The target is an HMA domain-containing protein from Bacteroidota, possibly a single domain of it: MQTLRFTTSINCGNCVRAVTPALNELAGAGNWQVDTAVPEKVLTVQSDKLTPEQVVAAVQEEGFEITEA

The starting binder is a 118-residue nanobody: QVQLQESGGGLVQPGGSLRLSCAASGSISRILLMGWYRQVPGKERELVATIFRKGATTFADSARGRFTISRGNAKNTVYLQMNNLKPEDTAVYYCWSFEGGDPGIETWGQGTQVTVSS

Computed backbone of the complex, before any changes:
Amino acid sequence: MQTLRFTTSINCGNCVRAVTPALNELAGAGNWQVDTAVPEKVLTVQSDKLTPEQVVAAVQEEGFEITEA
Amino acid sequence: QVQLQESGGGLVQPGGSLRLSCAASGSISRILLMGWYRQVPGKERELVATIFRKGATTFADSARGRFTISRGNAKNTVYLQMNNLKPEDTAVYYCWSFEGGDPGIETWGQGTQVTVSS
């Protein structure tokens, strides 16, 4: 079980709502969090099967910027 | 309940090309991404390439620029085109599929040998 961390452009509640279906499907509800209160807009994902690149690709498909932290 | 069938492996000279195929069958509607891992004896499996249901792709650094991944018309077949092959590409290549969720469900093929050697 690893926690993957990312800096993103997911900066508000509507942005979180927009990415939620993709992240729920990819990682499962409860296995990811976005902290929009910090400047970095940190996404964390808990997984033992996904790579950082796969998470990056999934978030980019939804129209948000993301880099591995 | 997903089954994966690989084909296309073999022996090739350095600089050559091979195309690997993977056909998925069974309960495939929940597959989010498919792809290829490879394994050299004594080492862990490593990602080569993946393709999402919607078409986005990822590649390991060692594969970027030389390999491409694509989906067949039926959406249940994935191809790995490997160009400019090098001896270090020698490995068993495994098709892999991922059904997302909690927990995510991986399915692996039986593997196909790729040997790059003069």

The site is largely helical. It combines acidic target residues (Glu25, Glu53, Glu61, Glu62) with an uncharged patch (Leu26, Leu50, Gln54, Ala57, Ala58) and the basic Lys49. Numbering is sequential along each chain, with no antibody scheme applied.

All three binding loops take part at the start. In CDR1, Leu32 rests against the target's Glu25. In CDR2, Phe52 covers the target's Gln54, Ala57 and Ala58, while Arg53 and Lys54 form salt bridges with its Glu25 and Glu62, respectively. In CDR3, Phe98 lies on the target's Lys49 and Leu50, and Gly101 makes a backbone-to-backbone hydrogen bond with its Glu25.

Every structure and outcome here is inferred from computational predictions, not measured.

## Design 1: Leu33 and Asp102

The binder with Leu33 to Phe and Asp102 to Ser should bind far less avidly than the starting design. Leu33 in CDR1 originally grazes the target's Leu26 and Gln54, and Asp102 in CDR3 hydrogen bonds to its Asn31. The variant cannot be placed reliably on the target, so neither substitution can be singled out. The starting design remains the current lead.

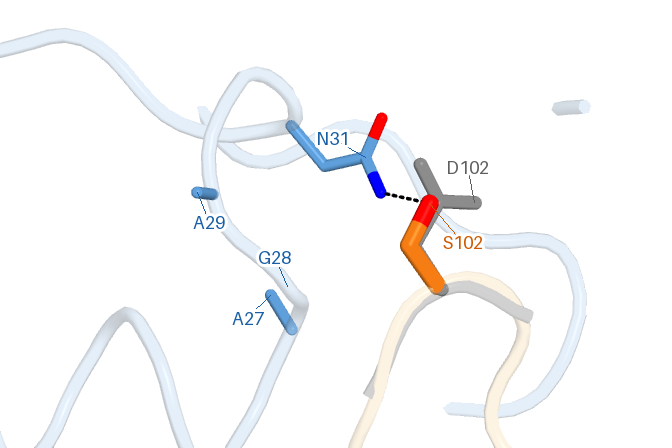
Asp102 to Ser beside target Ala27, Gly28, Ala29 and Asn31, with the old side chain gray, the new one orange and target residues blue. Dashes in these pictures mark polar contacts in a single prediction; the discussion ignores those that don't recur across predictions.

## Design 2: Lys54 and Phe98

With Lys54 to Arg and Phe98 to Tyr, the predicted interaction is reinforced. Arginine's broad charged group reaches the target's Glu61 as well as Glu62, although the Glu61 bridge comes and goes in later models. Tyr98 keeps the ring against the target's Lys49 and Leu50, and adds packing on its Leu26 and a hydrogen bond to that residue's backbone. Either substitution could be responsible, and both enter the current lead.

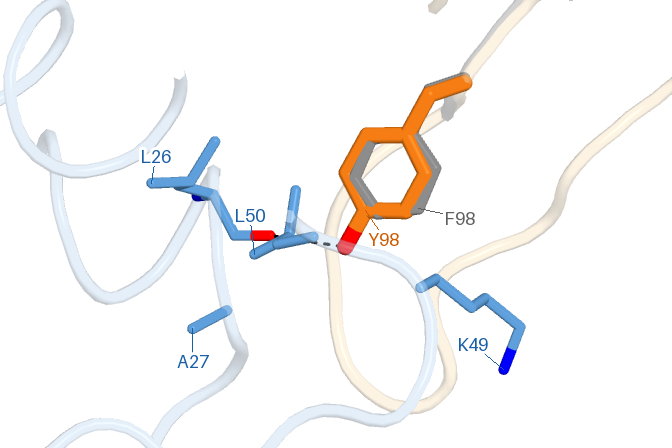
Phe98 to Tyr among target Leu26, Ala27, Lys49 and Leu50.

## Design 3: Thr58

Upon changing Thr58 to Val, the complex is expected to form more readily. Threonine at this CDR2 position touches the target's Glu53, whereas valine lies against its Gln54 too. The side chains are similar in size, so a methyl probably suits the carbon-rich stems of these residues better than a hydroxyl does. Val58 is carried forward.

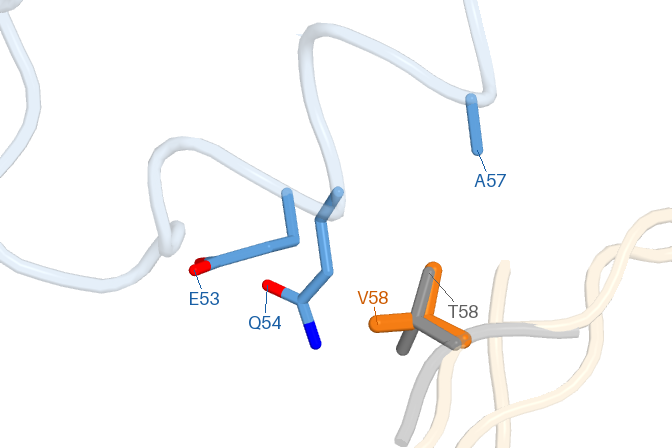
Thr58 to Val beside target Glu53, Gln54 and Ala57.

## Design 4: Tyr98 and Asp102

What Tyr98 to Trp and Asp102 to Asn produce is weaker predicted binding. Tryptophan still covers the target's Lys49 and Leu50 but loses the hydrogen bond to its Leu26 backbone. Asn102 hydrogen bonds to the target's Asn31, which aspartate only brushes in the current lead. Polar contacts also appear elsewhere, so the lost bond may outweigh these gains, though the substitutions are not tested separately. Neither is kept.

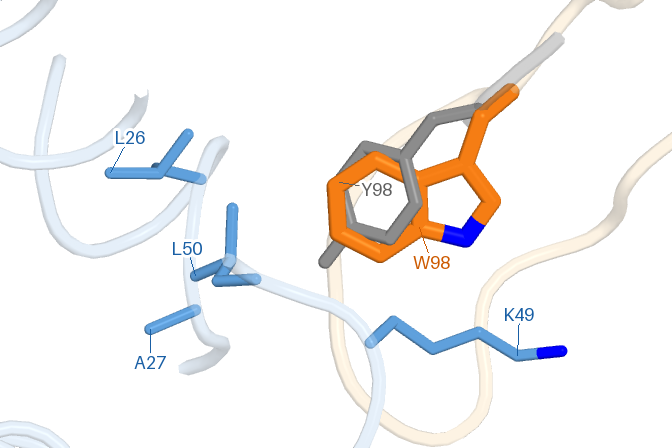
Tyr98 to Trp among target Leu26, Ala27, Lys49 and Leu50.

## Design 5: Gly100

The binder with Gly100 to Tyr should bind far less avidly than the current lead. This CDR3 glycine hardly meets the target's Glu25. Tyrosine presses against it, but the neighboring Gly101 loses its backbone hydrogen bond to that glutamate, and binder Leu33 comes off the target's Gln54. The ring seems to gain contact at the expense of the loop's fit, so glycine stays.

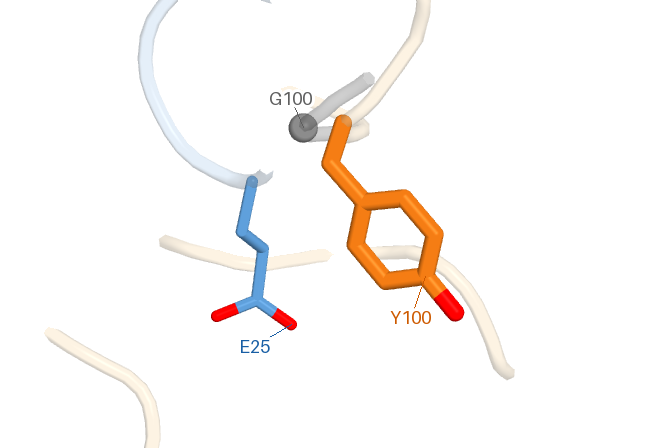
Gly100 to Tyr next to target Glu25.

## Design 6: Leu32

Due to Leu32 to Arg, the modelled interaction is severely undermined. Leucine lies against the target's Glu25 and Leu26 in the current lead. Arginine forms a salt bridge with the first but no longer packs against the second. An exposed charge pair competes with water and may be poor compensation for nonpolar contact. Leu32 is retained.

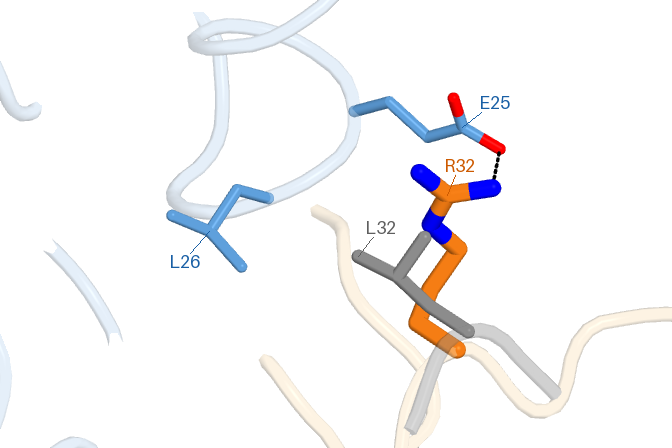
Leu32 to Arg beside target Glu25 and Leu26.

## Design 7: Gly100

Upon changing Gly100 to His, the complex should form less readily. Histidine leans on the target's Glu25, which then loses both its backbone bond to binder Gly101 and its salt bridge with binder Arg53. The new contact apparently displaces more useful ones, and the current lead stands.

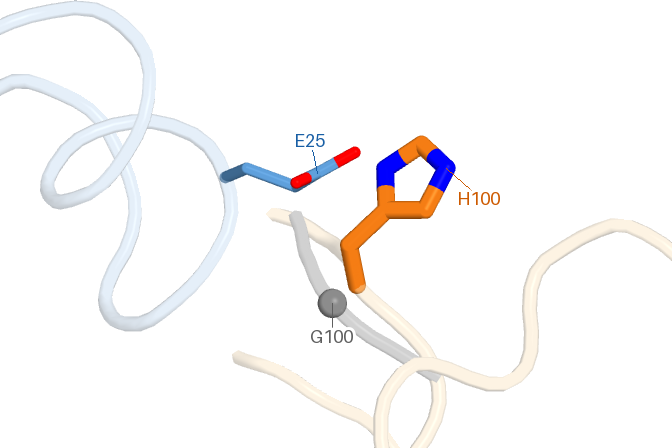
Gly100 to His next to target Glu25.

## Design 8: Leu33 and Arg53

Leu33 to Tyr and Arg53 to Trp together produce much weaker predicted binding. In the current lead, Leu33 rests on the target's Gln54 and Arg53 pairs with its Glu25. Tryptophan cannot supply that charge, and both substitutions bring in bulky rings, but without a dependable model of this complex the cause remains open. Both are dropped.

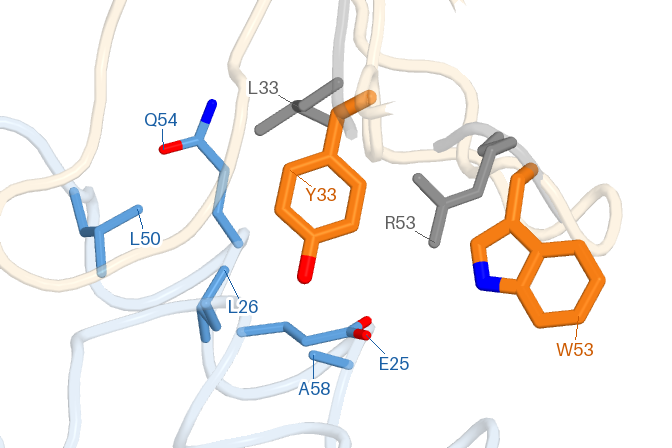
Leu33 to Tyr and Arg53 to Trp, with target Glu25, Leu26, Leu50, Gln54 and Ala58.

## Design 9: Gly100

The binder with Gly100 to Lys should bind less avidly than the current lead. Lysine makes a salt bridge with the target's Glu25, but the binder's Arg53 and Gly101 lose their bonds to that residue, and Leu32 slips off the target's Leu26. A complementary charge seems to offer little when its partner is already engaged. Lysine is not kept.

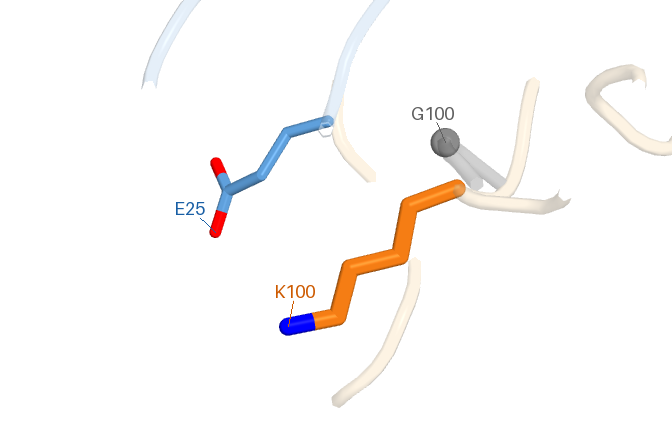
Gly100 to Lys next to target Glu25.

## Design 10: Leu33

With Leu33 to Tyr alone, the predicted interaction is undermined. Tyrosine keeps contact with the target's Gln54 and adds a hydrogen bond to its backbone. However, binder Phe52 leaves the target's Gln54 and Ala57 for Glu61, which suggests that the new ring crowds it. Tyrosine is dropped. The setback is smaller than in design 8, hinting that Arg53 to Trp adds a cost there.

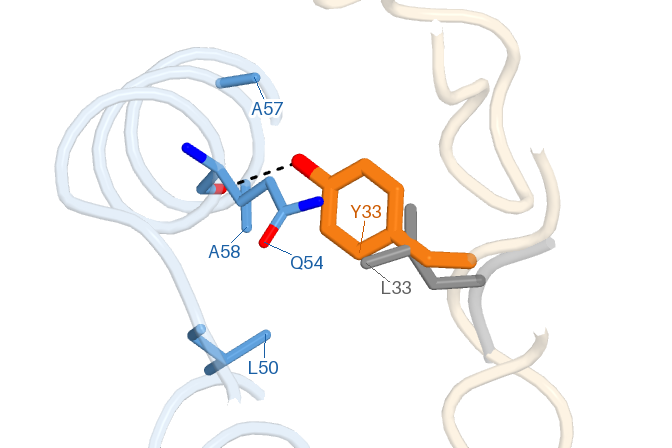
Leu33 to Tyr among target Leu50, Gln54, Ala57 and Ala58.

## Design 11: Gly100

Upon changing Gly100 to Arg, the complex is expected to form less readily. Like lysine, arginine pairs with the target's Glu25 while binder Arg53 loses its own bridge. Aromatic and basic replacements alike break the backbone bond from binder Gly101 to that glutamate, making this the likeliest shared cause. Glycine remains in place.

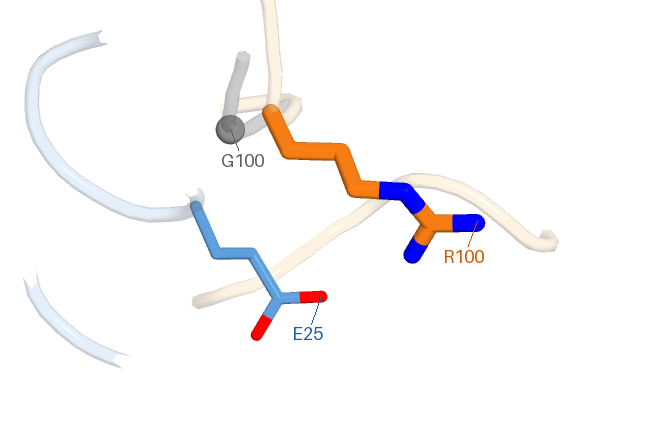
Gly100 to Arg next to target Glu25.

## Design 12: Arg54

What Arg54 to Thr produces is essentially unaltered predicted binding. The salt bridge with the target's Glu62 gives way to a hydrogen bond with its Glu61, while binder Ala56 loses its backbone bond to that same Glu61. This CDR2 position appears to accept different polar contacts without needing a positive charge. With no clear gain, the current lead keeps arginine.

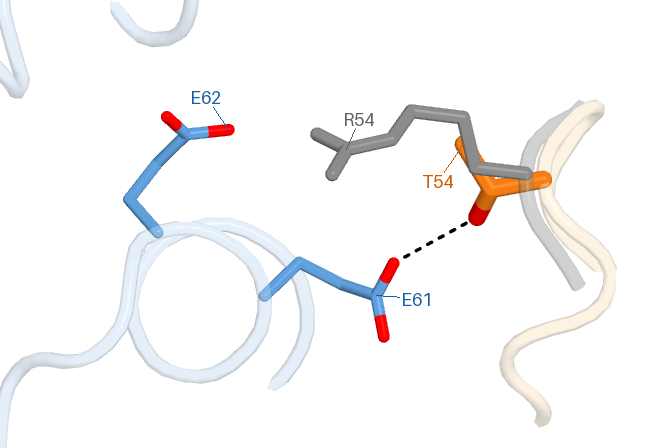
Arg54 to Thr beside target Glu61 and Glu62.

## Design 13: Gly55

The binder with Gly55 to Tyr should bind far less avidly than the current lead. Glycine only skims the target's Glu61, and tyrosine packs against it. Along CDR2, however, Arg54 loses its bridge to the target's Glu62, Ala56 its bond to target Glu61, and Val58 its contact with target Gln54. The loop probably depends on glycine's small size or flexibility, and Gly55 stays.

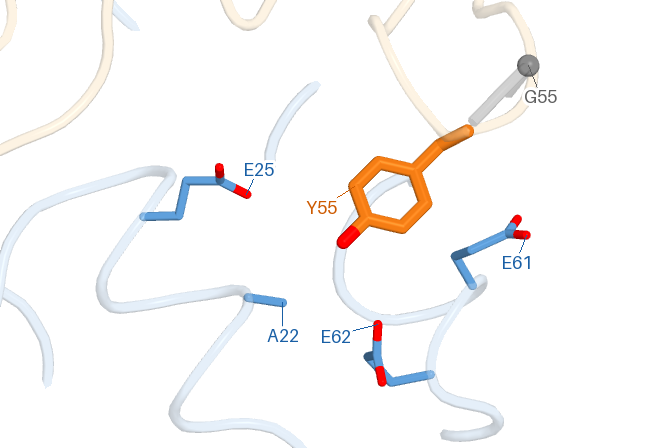
Gly55 to Tyr with target Ala22, Glu25, Glu61 and Glu62.

## Design 14: Tyr98

Due to Tyr98 to Pro, the computed interaction is undermined. Proline has neither the hydroxyl to bond with the target's Leu26 backbone nor the broad ring to cover its Lys49 and Leu50. The binder settles into a different position, with Pro98 against the target's Glu25 and Leu26 and binder Leu32 displaced from both. Tyr98, which seems to help set the orientation, is retained.

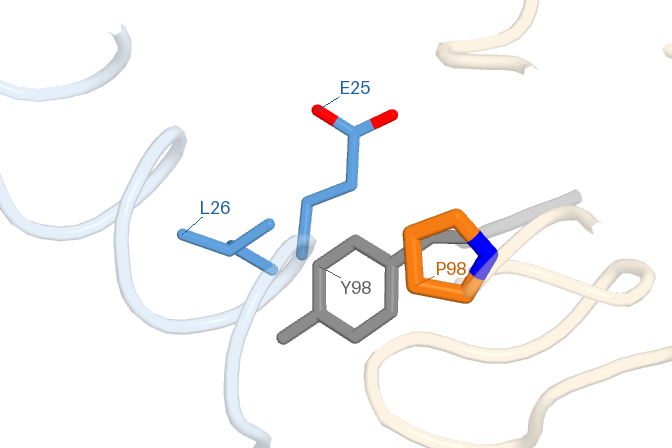
Tyr98 to Pro near target Glu25 and Leu26, with the old binder laid onto the new pose.

## Design 15: Leu33

Upon changing Leu33 to Ile, the complex should form more readily. Leucine packs against the target's Gln54, whereas isoleucine makes only glancing contact with its Leu26, Leu50 and Gln54, so the contacts do not explain the gain. Branching closer to the backbone might steady CDR1 or leave its neighbors more room. Ile33 joins the current lead.

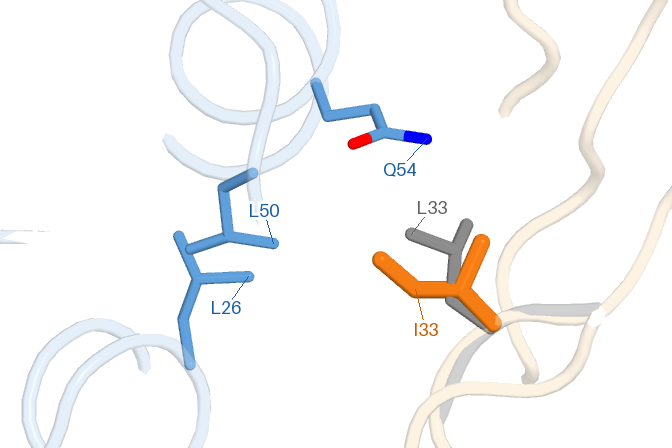
Leu33 to Ile near target Leu26, Leu50 and Gln54.

## Design 16: Phe52

What Phe52 to Val produces is much weaker predicted binding. Phenylalanine spans the target's Gln54, Ala57 and Ala58, where the small alanines leave room for a ring to lie against the helix. Valine gives up that patch and touches the target's Glu61. New contacts from nearby binder residues do not make up the difference, which points to Phe52 as an anchor. It stays.

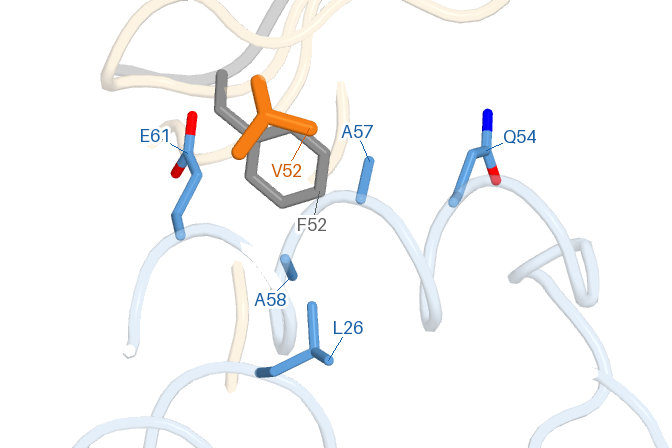
Phe52 to Val with target Leu26, Gln54, Ala57, Ala58 and Glu61.

## Design 17: Ile33 and Val58

The binder with Ile33 to Leu and Val58 to Asp should bind far less avidly than the current lead. No trustworthy arrangement of the complex emerges. Restoring leucine undoes an earlier gain, but earlier leads dock with it, so suspicion falls mainly on aspartate. It would put a negative charge where valine meets the target's Gln54 and acidic Glu53. Neither substitution is kept.

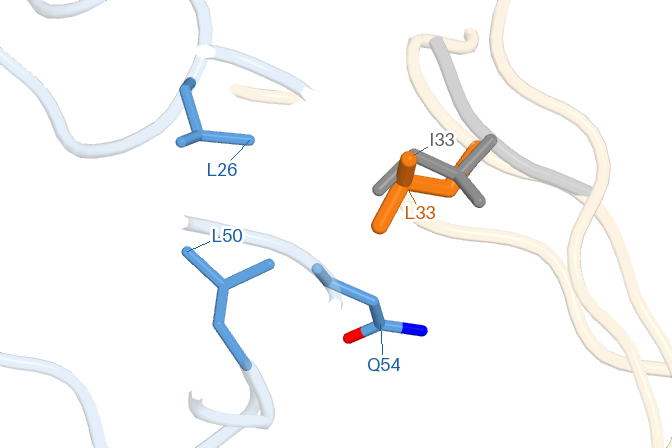
Ile33 to Leu near target Leu26, Leu50 and Gln54, with the variant laid onto the earlier design's pose.

## Design 18: Gly104

With Gly104 to Val, the predicted interaction is reinforced. This CDR3 glycine scarcely reaches the target's Lys49, while valine settles against its Ala27. Binder Asp102 loses contact with the target's Gly28, but the new nonpolar packing, perhaps helped by a stiffer loop, appears to be worth more. Val104 is carried forward.

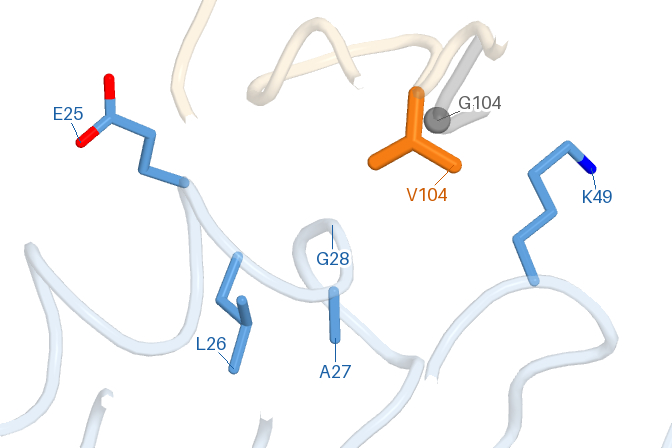
Gly104 to Val with target Glu25, Leu26, Ala27, Gly28 and Lys49.

## What this target wants

The best design overall is design 18: QVQLQESGGGLVQPGGSLRLSCAASGSISRILIMGWYRQVPGKERELVATIFRRGATVFADSARGRFTISRGNAKNTVYLQMNNLKPEDTAVYYCWSYEGGDPVIETWGQGTQVTVSS

It carries Leu33 to Ile, Lys54 to Arg, Thr58 to Val, Phe98 to Tyr and Gly104 to Val, and is predicted to bind far better than the starting nanobody.

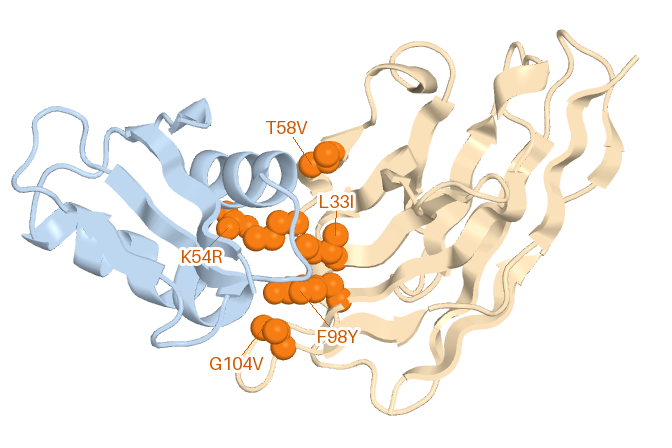
The final complex, with the target pale blue, the binder pale orange and side chains that differ from the start as orange spheres.

The predictions favor an interface built around aromatic anchors. Binder Phe52 lies across the target's Gln54, Ala57 and Ala58, while binder Tyr98 covers the target's Lys49 and Leu50 and hydrogen bonds to its Leu26 backbone. Around them, modest aliphatic side chains do best: leucine at binder position 32, isoleucine at 33, and valine at 58 and 104.

Among polar contacts, the predictions favor keeping the target's Glu25 paired with the binder's Arg53 and Gly101 backbone. Binder position 54, facing the target's Glu61 and Glu62, is more forgiving and takes arginine or threonine about equally well.

They disfavor bulky replacements for binder Gly55 and Gly100, a ring at 33, arginine at 32 and probably an acid at 58. Although the site is rich in glutamates, extra positive charge near the target's Glu25 lowers predicted binding each time, apparently because the new salt bridge displaces contacts that already fit.